The starting design was a helical minibinder of 94 residues that lay with its first and third helices against a bacterial four helix bundle protein.

Target sequence: MELVVAVYQATSKFPQNEQYGLTSQLRRAAVSVPANIAEGAARNGSKEFLHFLGIASGSLSELDTLIDLSRQLGYLENTEELNGKIDDVGGLVMGLASSIRRKL

Starting binder: SSDDDDDDEEDLRMVVRLLRIFARDIVSLAFFQLERARERGDPEGSRDALRLVRDVIRIARRIADAAERGDPEALRALFAKVADAFEEVFASLI

Co-folded model of the target and the binder:
């Protein structure tokens, strides 16, 4: 699974006037997913971990929204592979959050 | 309950699985940067990309070792380094 790479490659085709718009927003959202998983796991507390997993989930939702917008604007033609990668990571994040939540 | 420590270790192992998936992303992005640096004749950029690859691989090995011996404090320290690494990747790729 190569979500971050796929987002960087897909956004490399975007018009230059999106450099500080959709290109930057998509790339930030993509990197924020693993960064927040790692940050939460580094903390020693289930409530803090759940907080950061919630942020990671929010970044996945932002990716989903911005990828759909990018398709509607004509910057992306087929997003099924990207959507599948987002769903796969989302399932793993939700599973981890559920496991941690059961300890509270 | 008395089983909380075992559940915490299983969650940390799941985190390790998730972050290994993303480590492949960092390595792939670093190789793309290396190829572009070589195409433009940038030896400084090439060295930076190679250092990133080596650092990510070293961190991944240390995480695997800490996970196998069941050392959650070592894992948490390494996870903090991973979080920092992703922030640095983002800064270098914008």
């Amino acid at each position: 699974m190569e979500l971050v790479v796929a987002v960087y490659q897909a956004t490399s085709k975007f018009p230059q006037n999106e450099q500080y718009g959709l290109t930057s927003q998509l790339r930030r959202a993509a990197v924020s997913v693993p960064a927040n998983i790692a940050e939460g796991a580094a903390r020693n507390g289930s409530k803090e971990f759940l907080h950061f997993l919630g942020i990671a989930s929010g970044s996945l939702s932002e990716l989903d929204t911005l990828i759909d917008l990018s398709r509607q604007l004509g910057y992306l033609e087929n997003t099924e592979e990207l959507n599948g990668k987002i769903d796969d990571v989302g399932g793993l994040v939700m599973g981890l959050a559920s496991s941690i939540r059961r300890k509270l | 309950s008395s089983d909380d420590d075992d559940d915490d270790e299983e969650d940390l192992r799941m985190v390790v699985r998730l972050l290994r998936i993303f480590a492949r992303d960092i390595v792939s992005l670093a190789f793309f940067q290396l190829e572009r640096a070589r195409e433009r004749g940038d030896p400084e950029g090439s060295r930076d990309a190679l250092r990133l690859v080596r650092d990510v691989i070293r961190i991944a090995r240390r995480i695997a070792d800490a996970a196998e011996r069941g050392d959650p404090e070592a894992l948490r320290a390494l996870f903090a380094k991973v979080a920092d690494a992703f922030e640095e990747v983002f800064a270098s790729l914008i």

All structures and outcomes described here were predicted by computation, and none was measured in an experiment.

Binder helix 1 presented a hydrophobic stripe, from M14 to L29, to target residues including V4, P34, I37, L92 and L96. Near its start, D8 and D11 formed salt bridges with target K103, while further along D25 hydrogen-bonded to the target backbone. Helix 3, from R76 to L93, mostly followed the target stretch between R27 and N44, a surface rich in alanine.

## Round 1: F22->A

With F22->A, the modelled interaction got much weaker. The binder's phenylalanine had reached from helix 1 to target V4, P34 and V89, which lie far apart in sequence, whereas alanine only grazed P34. The ring probably filled a hydrophobic space between target helices that a methyl group could not. The starting design remained the baseline, the best design so far.

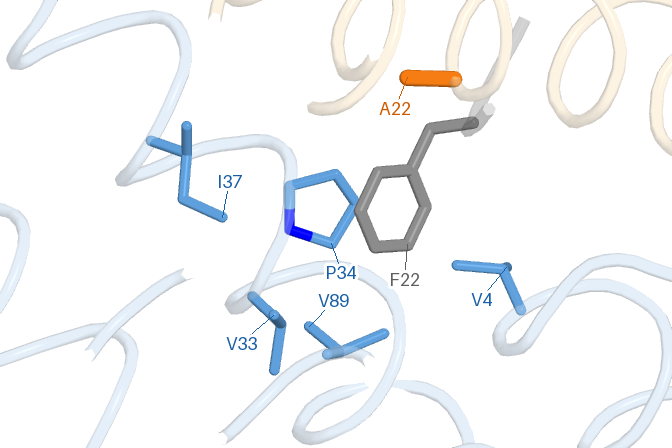
F22->A beside target V4, P34 and V89, with the old side chain in gray, the new one in orange and target residues in blue. Here and below, any dashes link polar atoms that lie close in one sampled model; the text follows the consensus of the predictions, so the two can differ.

## Round 2: V82->S

V82->S made the modelled interaction much stronger and entered the baseline. Valine on helix 3 had rested against target A38, which serine hardly reached. Over on helix 1, I26 now met target V4, and S28 gained a hydrogen bond to target E2 and contact with V5, although binder D25 and F86 lost some packing. A smaller side chain may have let the whole binder settle more favorably.

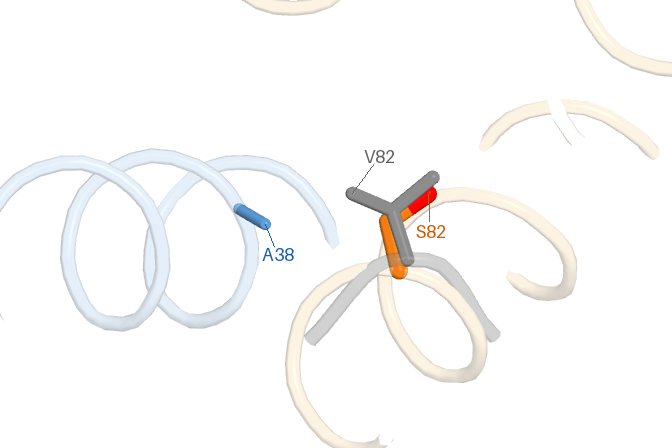
V82->S next to target A38.

## Round 3: S82->F

The modelled interaction became much weaker after S82->F, so serine stayed. Phenylalanine restored packing against target A38, but binder I26, F86 and E87 lost their respective contacts with target V4, A38 and A35. Both larger, hydrophobic residues had now fared worse than serine, suggesting that bulk here propped the binder away from useful contacts elsewhere.

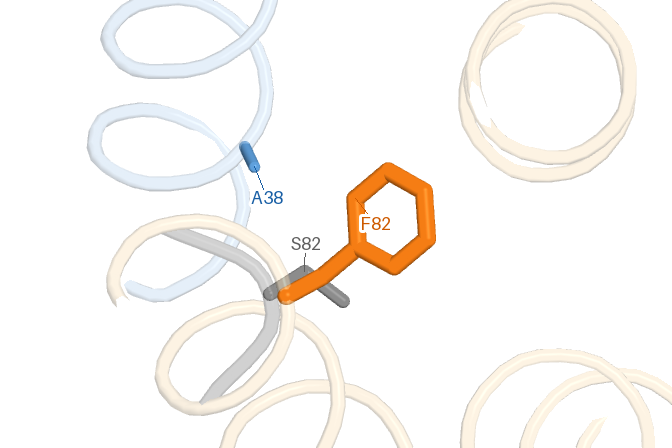
S82->F next to target A38.

## Round 4: D4->E/L18->I/F90->L

Together, D4->E/L18->I/F90->L gave a stronger modelled interaction, and all three were carried forward. Binder position 4 had no lasting target contact in either form. I18 kept leucine's contact with target L92 and added I37. On helix 3, F90 had lain against target S24, R27 and R28, while L90 met R28 and V31.

Binder F32 and Q33 also gained contact with target Y8, and the backbone of binder L93 hydrogen-bonded to target R27. A better hydrophobic fit at 18 or 90 was plausible, but no single change could be credited.

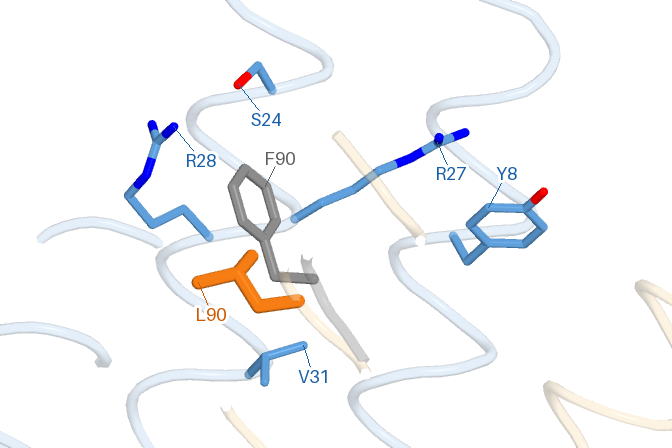
F90->L among target Y8, S24, R27, R28 and V31.

## Round 5: D11->H

D11->H left the modelled interaction about the same and was not kept. The binder's aspartate had touched target L96, hydrogen-bonded to S99 and formed a salt bridge with K103. Histidine hydrogen-bonded to both the side chain and backbone of S99 and leaned against I100 and K103. These contacts may have compensated for the lost charge pair.

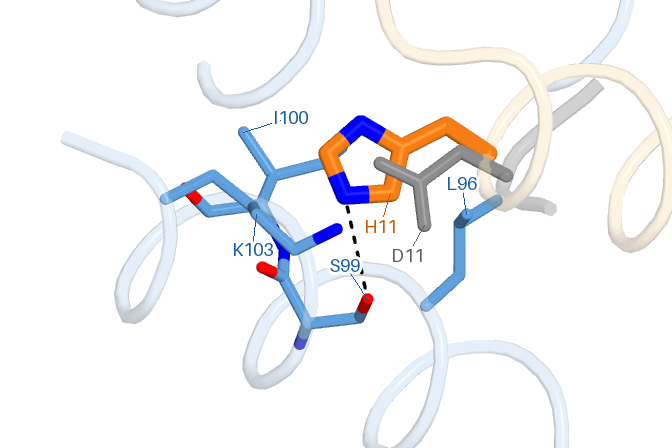
D11->H with target L96, S99, I100 and K103.

## Round 6: V16->A/R76->K/E87->R

After V16->A/R76->K/E87->R, the modelled interaction was essentially unchanged, and the baseline stood. Binder position 16 made no persistent target contact before or after. K76 kept the contact with target A42 and added a hydrogen bond to N44. Where E87 had only brushed target A35, arginine lay against it and formed a salt bridge with E39, while binder I18 lost target I37. The new polar contacts brought no net gain, perhaps because water competes well for such groups.

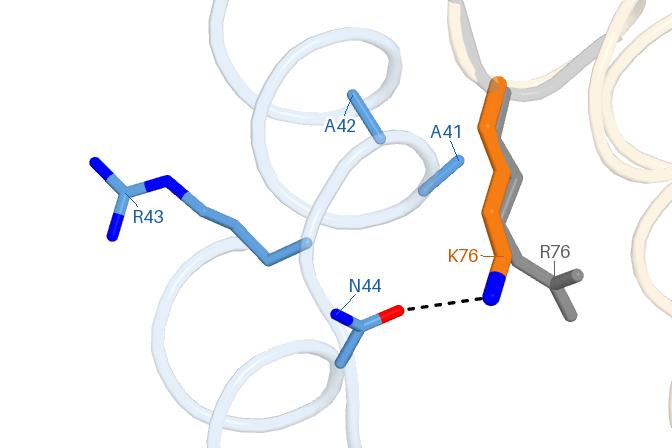
R76->K near target A41, A42, R43 and N44.

## Round 7: R76->K

On its own, R76->K also made little difference to the modelled interaction. Lysine again matched arginine's contact with target A42 and hydrogen-bonded to N44. Either long, positive side chain appeared to suit this spot beside the target loop, and the baseline retained arginine.

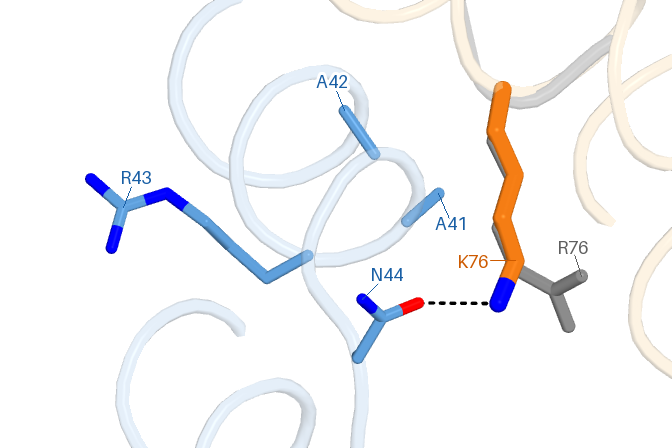
R76->K as a single change, with target A41 through N44.

## Round 8: L29->Q/Q33->L/F79->Y

L29->Q/Q33->L/F79->Y weakened the modelled interaction greatly and was discarded. In the baseline, binder L29 met target V5 and Y8, Q33 met Y8, and F79 covered A41 and A42. The variant could not be placed reliably on the target, so its contacts were unknown. Adding polar groups at the hydrophobic positions 29 and 79 may have been costly, but the effects could not be separated.

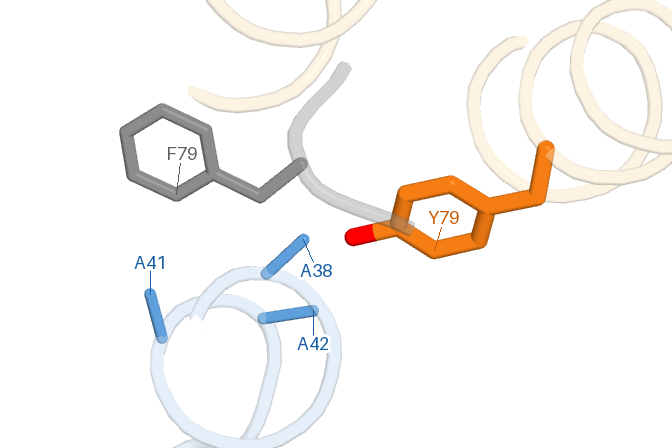
F79->Y near target A38, A41 and A42, with the variant overlaid on the baseline's pose.

## Round 9: L19->F/A83->S/F86->Y

A much weaker modelled interaction followed L19->F/A83->S/F86->Y, and none of these was kept. Binder L19 had touched target A38, but phenylalanine found no stable partner. S83 retained alanine's contacts with target A38 and E39 and added hydrogen bonds to E39 and the A35 backbone. Y86 sat against target P34 and A35 as F86 had.

Meanwhile, binder I26 and S28 lost their hold on target E2, V4 and V5. The new hydrogen bonds apparently could not offset a poorer seating of helix 1.

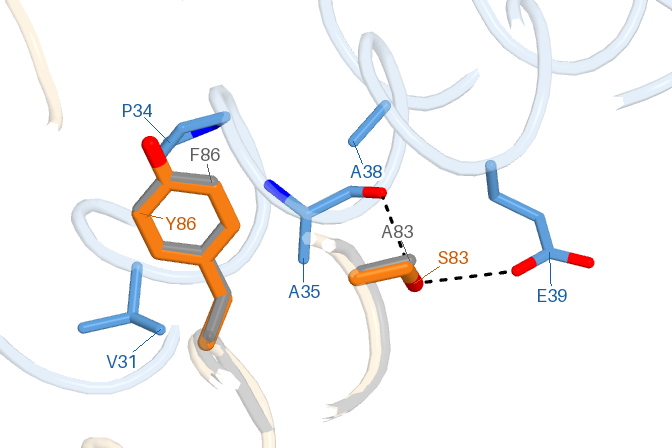
F86->Y and A83->S opposite target P34, A35, A38 and E39.

## Round 10: S28->F

S28->F made the modelled interaction weaker, so serine was retained. The ring kept contact with target V5 and reached M1, but could not replace serine's hydrogen bond to E2. Other helix 1 contacts shifted, with binder D25 gaining a hydrogen bond to the target E2 backbone and binder I26 losing target V4. A polar partner for the E2 side chain seemed more useful than extra hydrophobic surface.

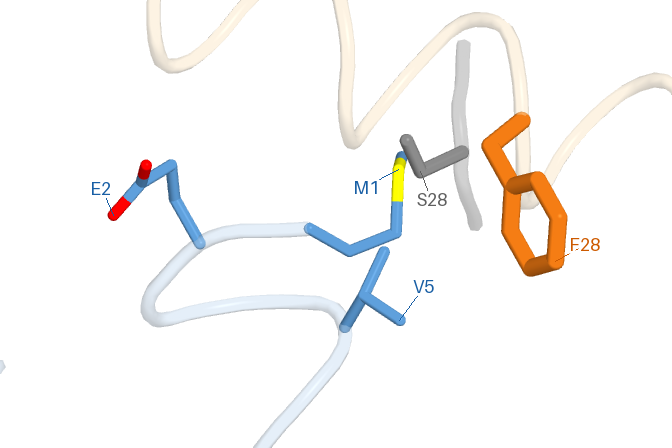
S28->F beside target M1, E2 and V5.

## Round 11: D7->E/R24->K/F32->Q

The modelled interaction got weaker with D7->E/R24->K/F32->Q, and the set was dropped. Binder position 7 only skimmed target K103 in either form, and K24 lost arginine's faint contact with target E2. F32 had rested against target Y8 and Q9, whereas glutamine scarcely reached V5 and Q9. Binder S28 also lost target E2 and V5. The missing ring was the likeliest cause, though this round did not isolate it.

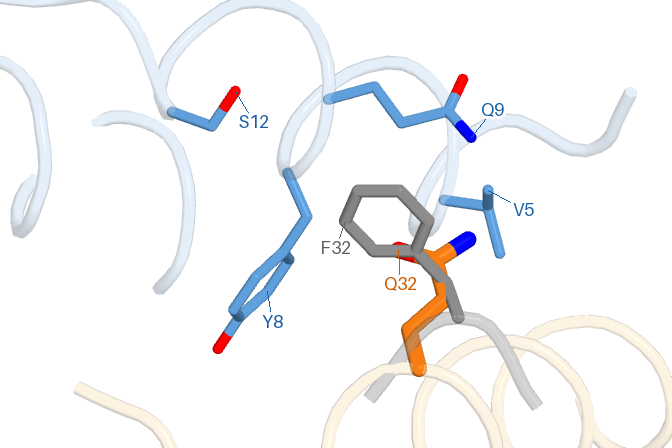
F32->Q with target V5, Y8, Q9 and S12.

## Round 12: E10->K

E10->K had no appreciable effect on the modelled interaction and was not adopted. Neither side chain at this helix 1 position made sustained contact with the target, which probably explained why even a reversal of charge was tolerated.

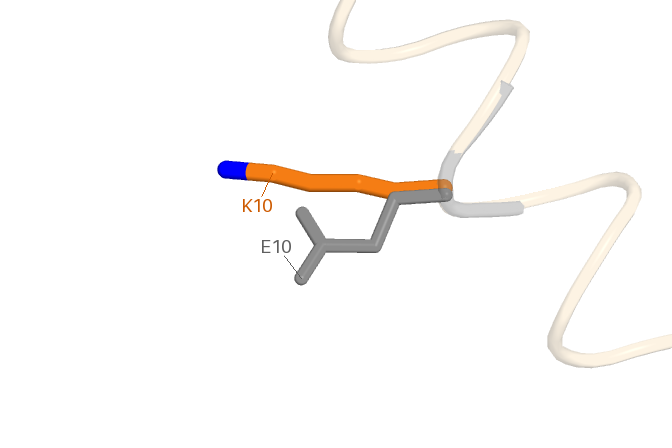
E10->K, with no target residue near enough to be drawn.

## Round 13: I21->A/R76->E/L90->A

Under I21->A/R76->E/L90->A, the modelled interaction became far weaker, and the baseline was left as it was. Binder A21 still touched target M1. E76 traded arginine's packing against target A42 for glancing contacts with A42 and N44, and A90 kept target V31 but lost R28. Helix 1 contacts also rearranged, breaking the hydrogen bond from binder S28 to target E2. Reduced hydrophobic surface and the reversed charge could each have contributed.

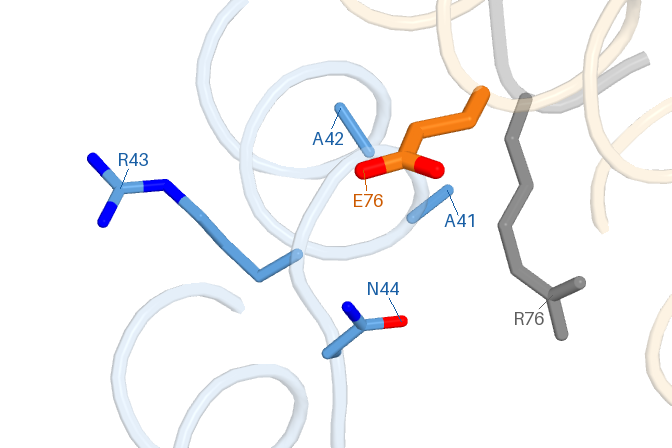
R76->E near target A41, A42, R43 and N44.

## Round 14: S28->R/Q33->L/A83->V

The modelled interaction held roughly level with S28->R/Q33->L/A83->V, which was not carried forward. Binder R28 replaced serine's hydrogen bond to target E2 with a salt bridge and still touched V5. L33 kept the contact with target Y8, and V83 those with A38 and E39, although binder I18 lost target I37 and binder L29 lost V5. Each replacement preserved its predecessor's partners, which may explain the tolerance.

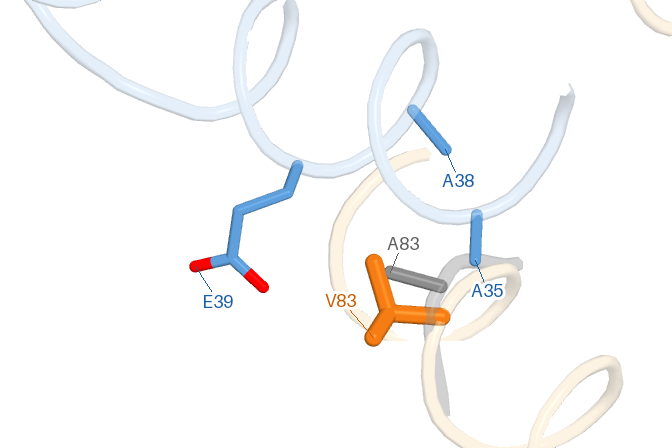
A83->V facing target A35, A38 and E39.

## Round 15: F32->N

F32->N produced a much weaker modelled interaction and was set aside. Asparagine lost the ring's contact with target Y8 and only brushed Q9. Nearby, binder S28 lost target E2 and V5, and L29 also lost V5. This single change supported the suspicion from round 11 that the aromatic ring helped hold this part of helix 1 against the target, a job for which a polar amide seemed poorly suited.

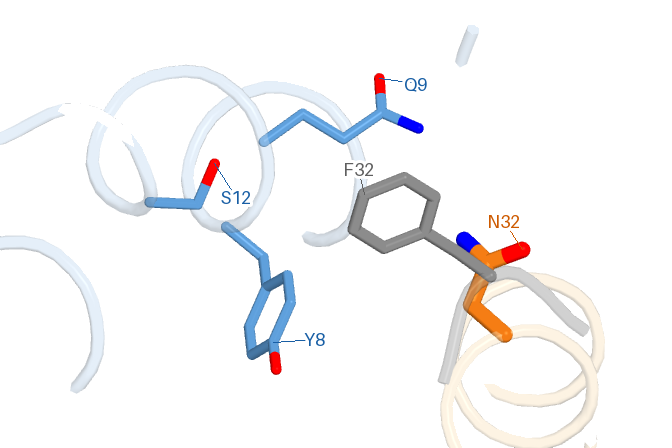
F32->N beside target Y8, Q9 and S12.

## Round 16: L29->M

With L29->M, the modelled interaction weakened, and leucine stayed. Methionine touched the same target residues, V5 and Y8. Further away, binder L93 lost its backbone hydrogen bond to target R27 and I94 lost target S24, while new packing appeared elsewhere. The contacts did not clearly explain the result, though methionine's flexible chain may have been more costly to fix in place.

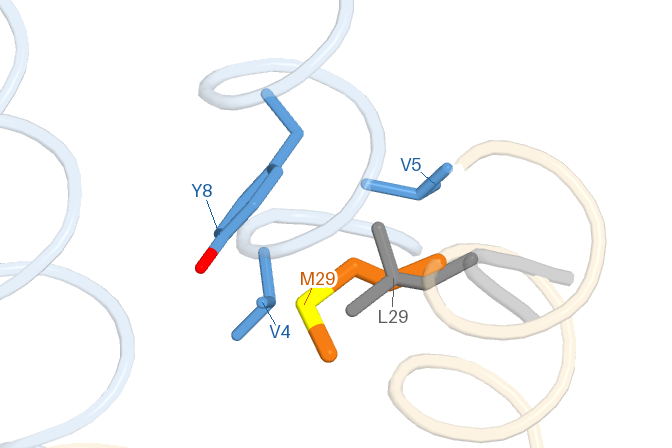
L29->M against target V4, V5 and Y8.

## Round 17: L19->D

L19->D led to a weaker modelled interaction and was not retained. Leucine had sat against target A38, which aspartate hardly contacted, and an alanine methyl group offers a carboxylate nothing in exchange for lost water. Despite some new packing elsewhere, binder S28 and L29 lost target V5, the hydrogen bond from S28 to target E2 broke, and binder D84 came near the similarly charged target E39. The added charge may have shifted how the binder sat.

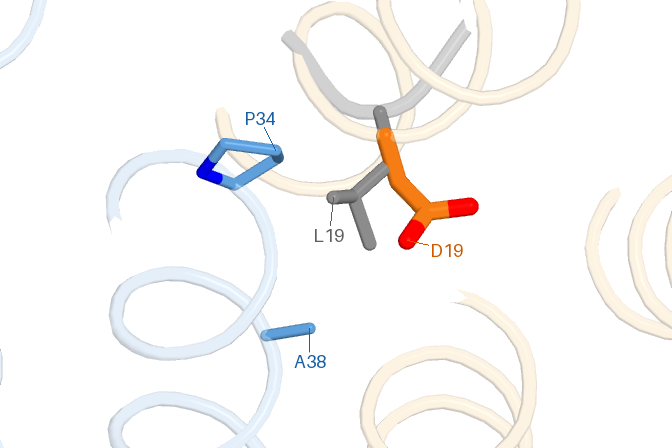
L19->D near target P34 and A38.

## Round 18: V15->A/F32->A/F86->W

V15->A/F32->A/F86->W left the modelled interaction much weaker, and the baseline stood. Binder V15 had nestled against target A41, F49 and L96, all of which alanine merely grazed. A32 lost target Y8 and Q9, while W86 kept phenylalanine's contacts with P34 and A35. The salt bridge from binder D8 to target K103 also disappeared. The outcome fitted the earlier cost of replacing F32, but the other changes could have added to it.

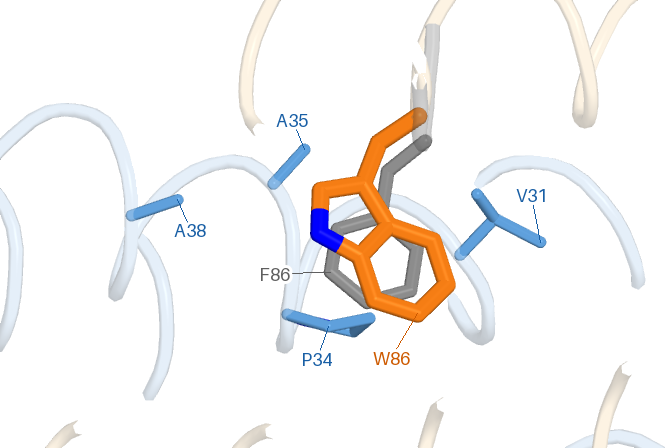
F86->W with target V31, P34, A35 and A38.

## Round 19: S28->I/L29->W/E87->I

The modelled interaction came out weaker for S28->I/L29->W/E87->I, so these changes were dropped. Binder I28 touched target V5 but lacked the hydrogen bond to E2, and W29 kept target Y8 while losing V5. Position 87 exchanged a marginal contact with target A35 for one with E39. Binder Q33 and L93 both lost target Y8, suggesting that tryptophan crowded its neighbors, although its effect was not isolated.

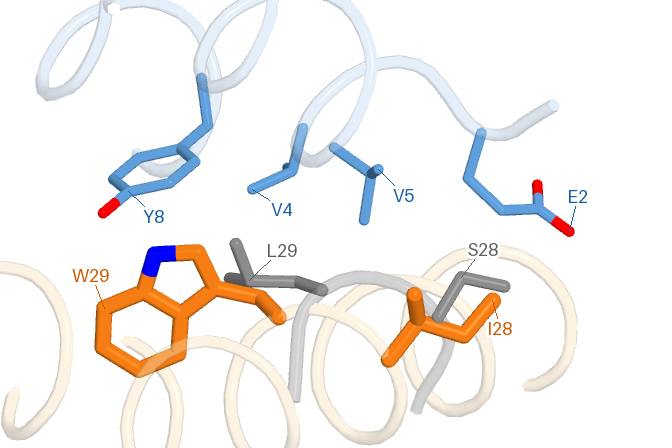
L29->W and S28->I beside target E2, V4, V5 and Y8.

## The final design and what the target favored

The best design was the baseline set in round 4, carrying D4->E/L18->I/V82->S/F90->L. Its modelled interaction was much stronger than that of the starting design, and its interface was predicted with confidence.

Final binder: SSDEDDDDEEDLRMVVRILRIFARDIVSLAFFQLERARERGDPEGSRDALRLVRDVIRIARRIADAAERGDPEALRALFAKSADAFEEVLASLI

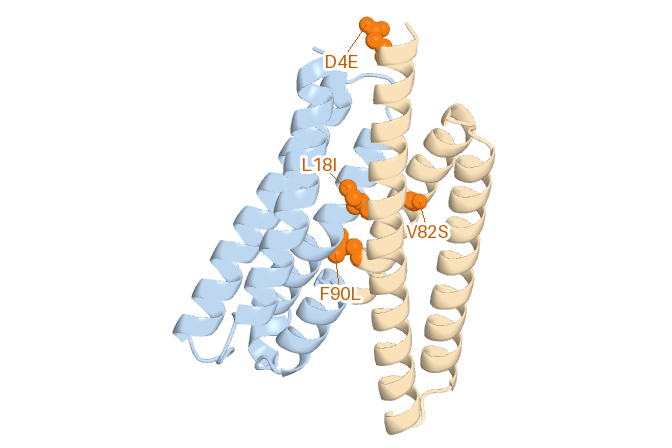
The whole final complex, with the target in pale blue, the binder in pale orange and the side chains that differ from the start as orange spheres.

On binder helix 1, the predictions favored well-fitted hydrophobic side chains. The clearest cases were the aromatic rings of F22, against target V4, P34 and V89, and F32, against target Y8 and Q9. Leucine was preferred at binder positions 19 and 29, and position 28 did best with a polar partner for target E2. Binder V15, the backbone hydrogen bonds made by D25, and the salt bridges from D8 and D11 to target K103 also belonged to this face, though histidine was tolerated at 11.

On helix 3, the predictions favored a small serine at 82, opposite target A38, while F79, A83 and F86 covered the surrounding alanine-rich surface. Either arginine or lysine served at 76. Binder L90, like I18 on helix 1, was supported only as part of a combined change.

The predictions disfavored removing the rings at binder positions 22 and 32, adding bulk at 82, placing a negative charge at 19, and making 28 hydrophobic. Extra hydrogen bonds or salt bridges did not by themselves ensure a stronger modelled interaction, which seemed to depend more on both helices seating well together.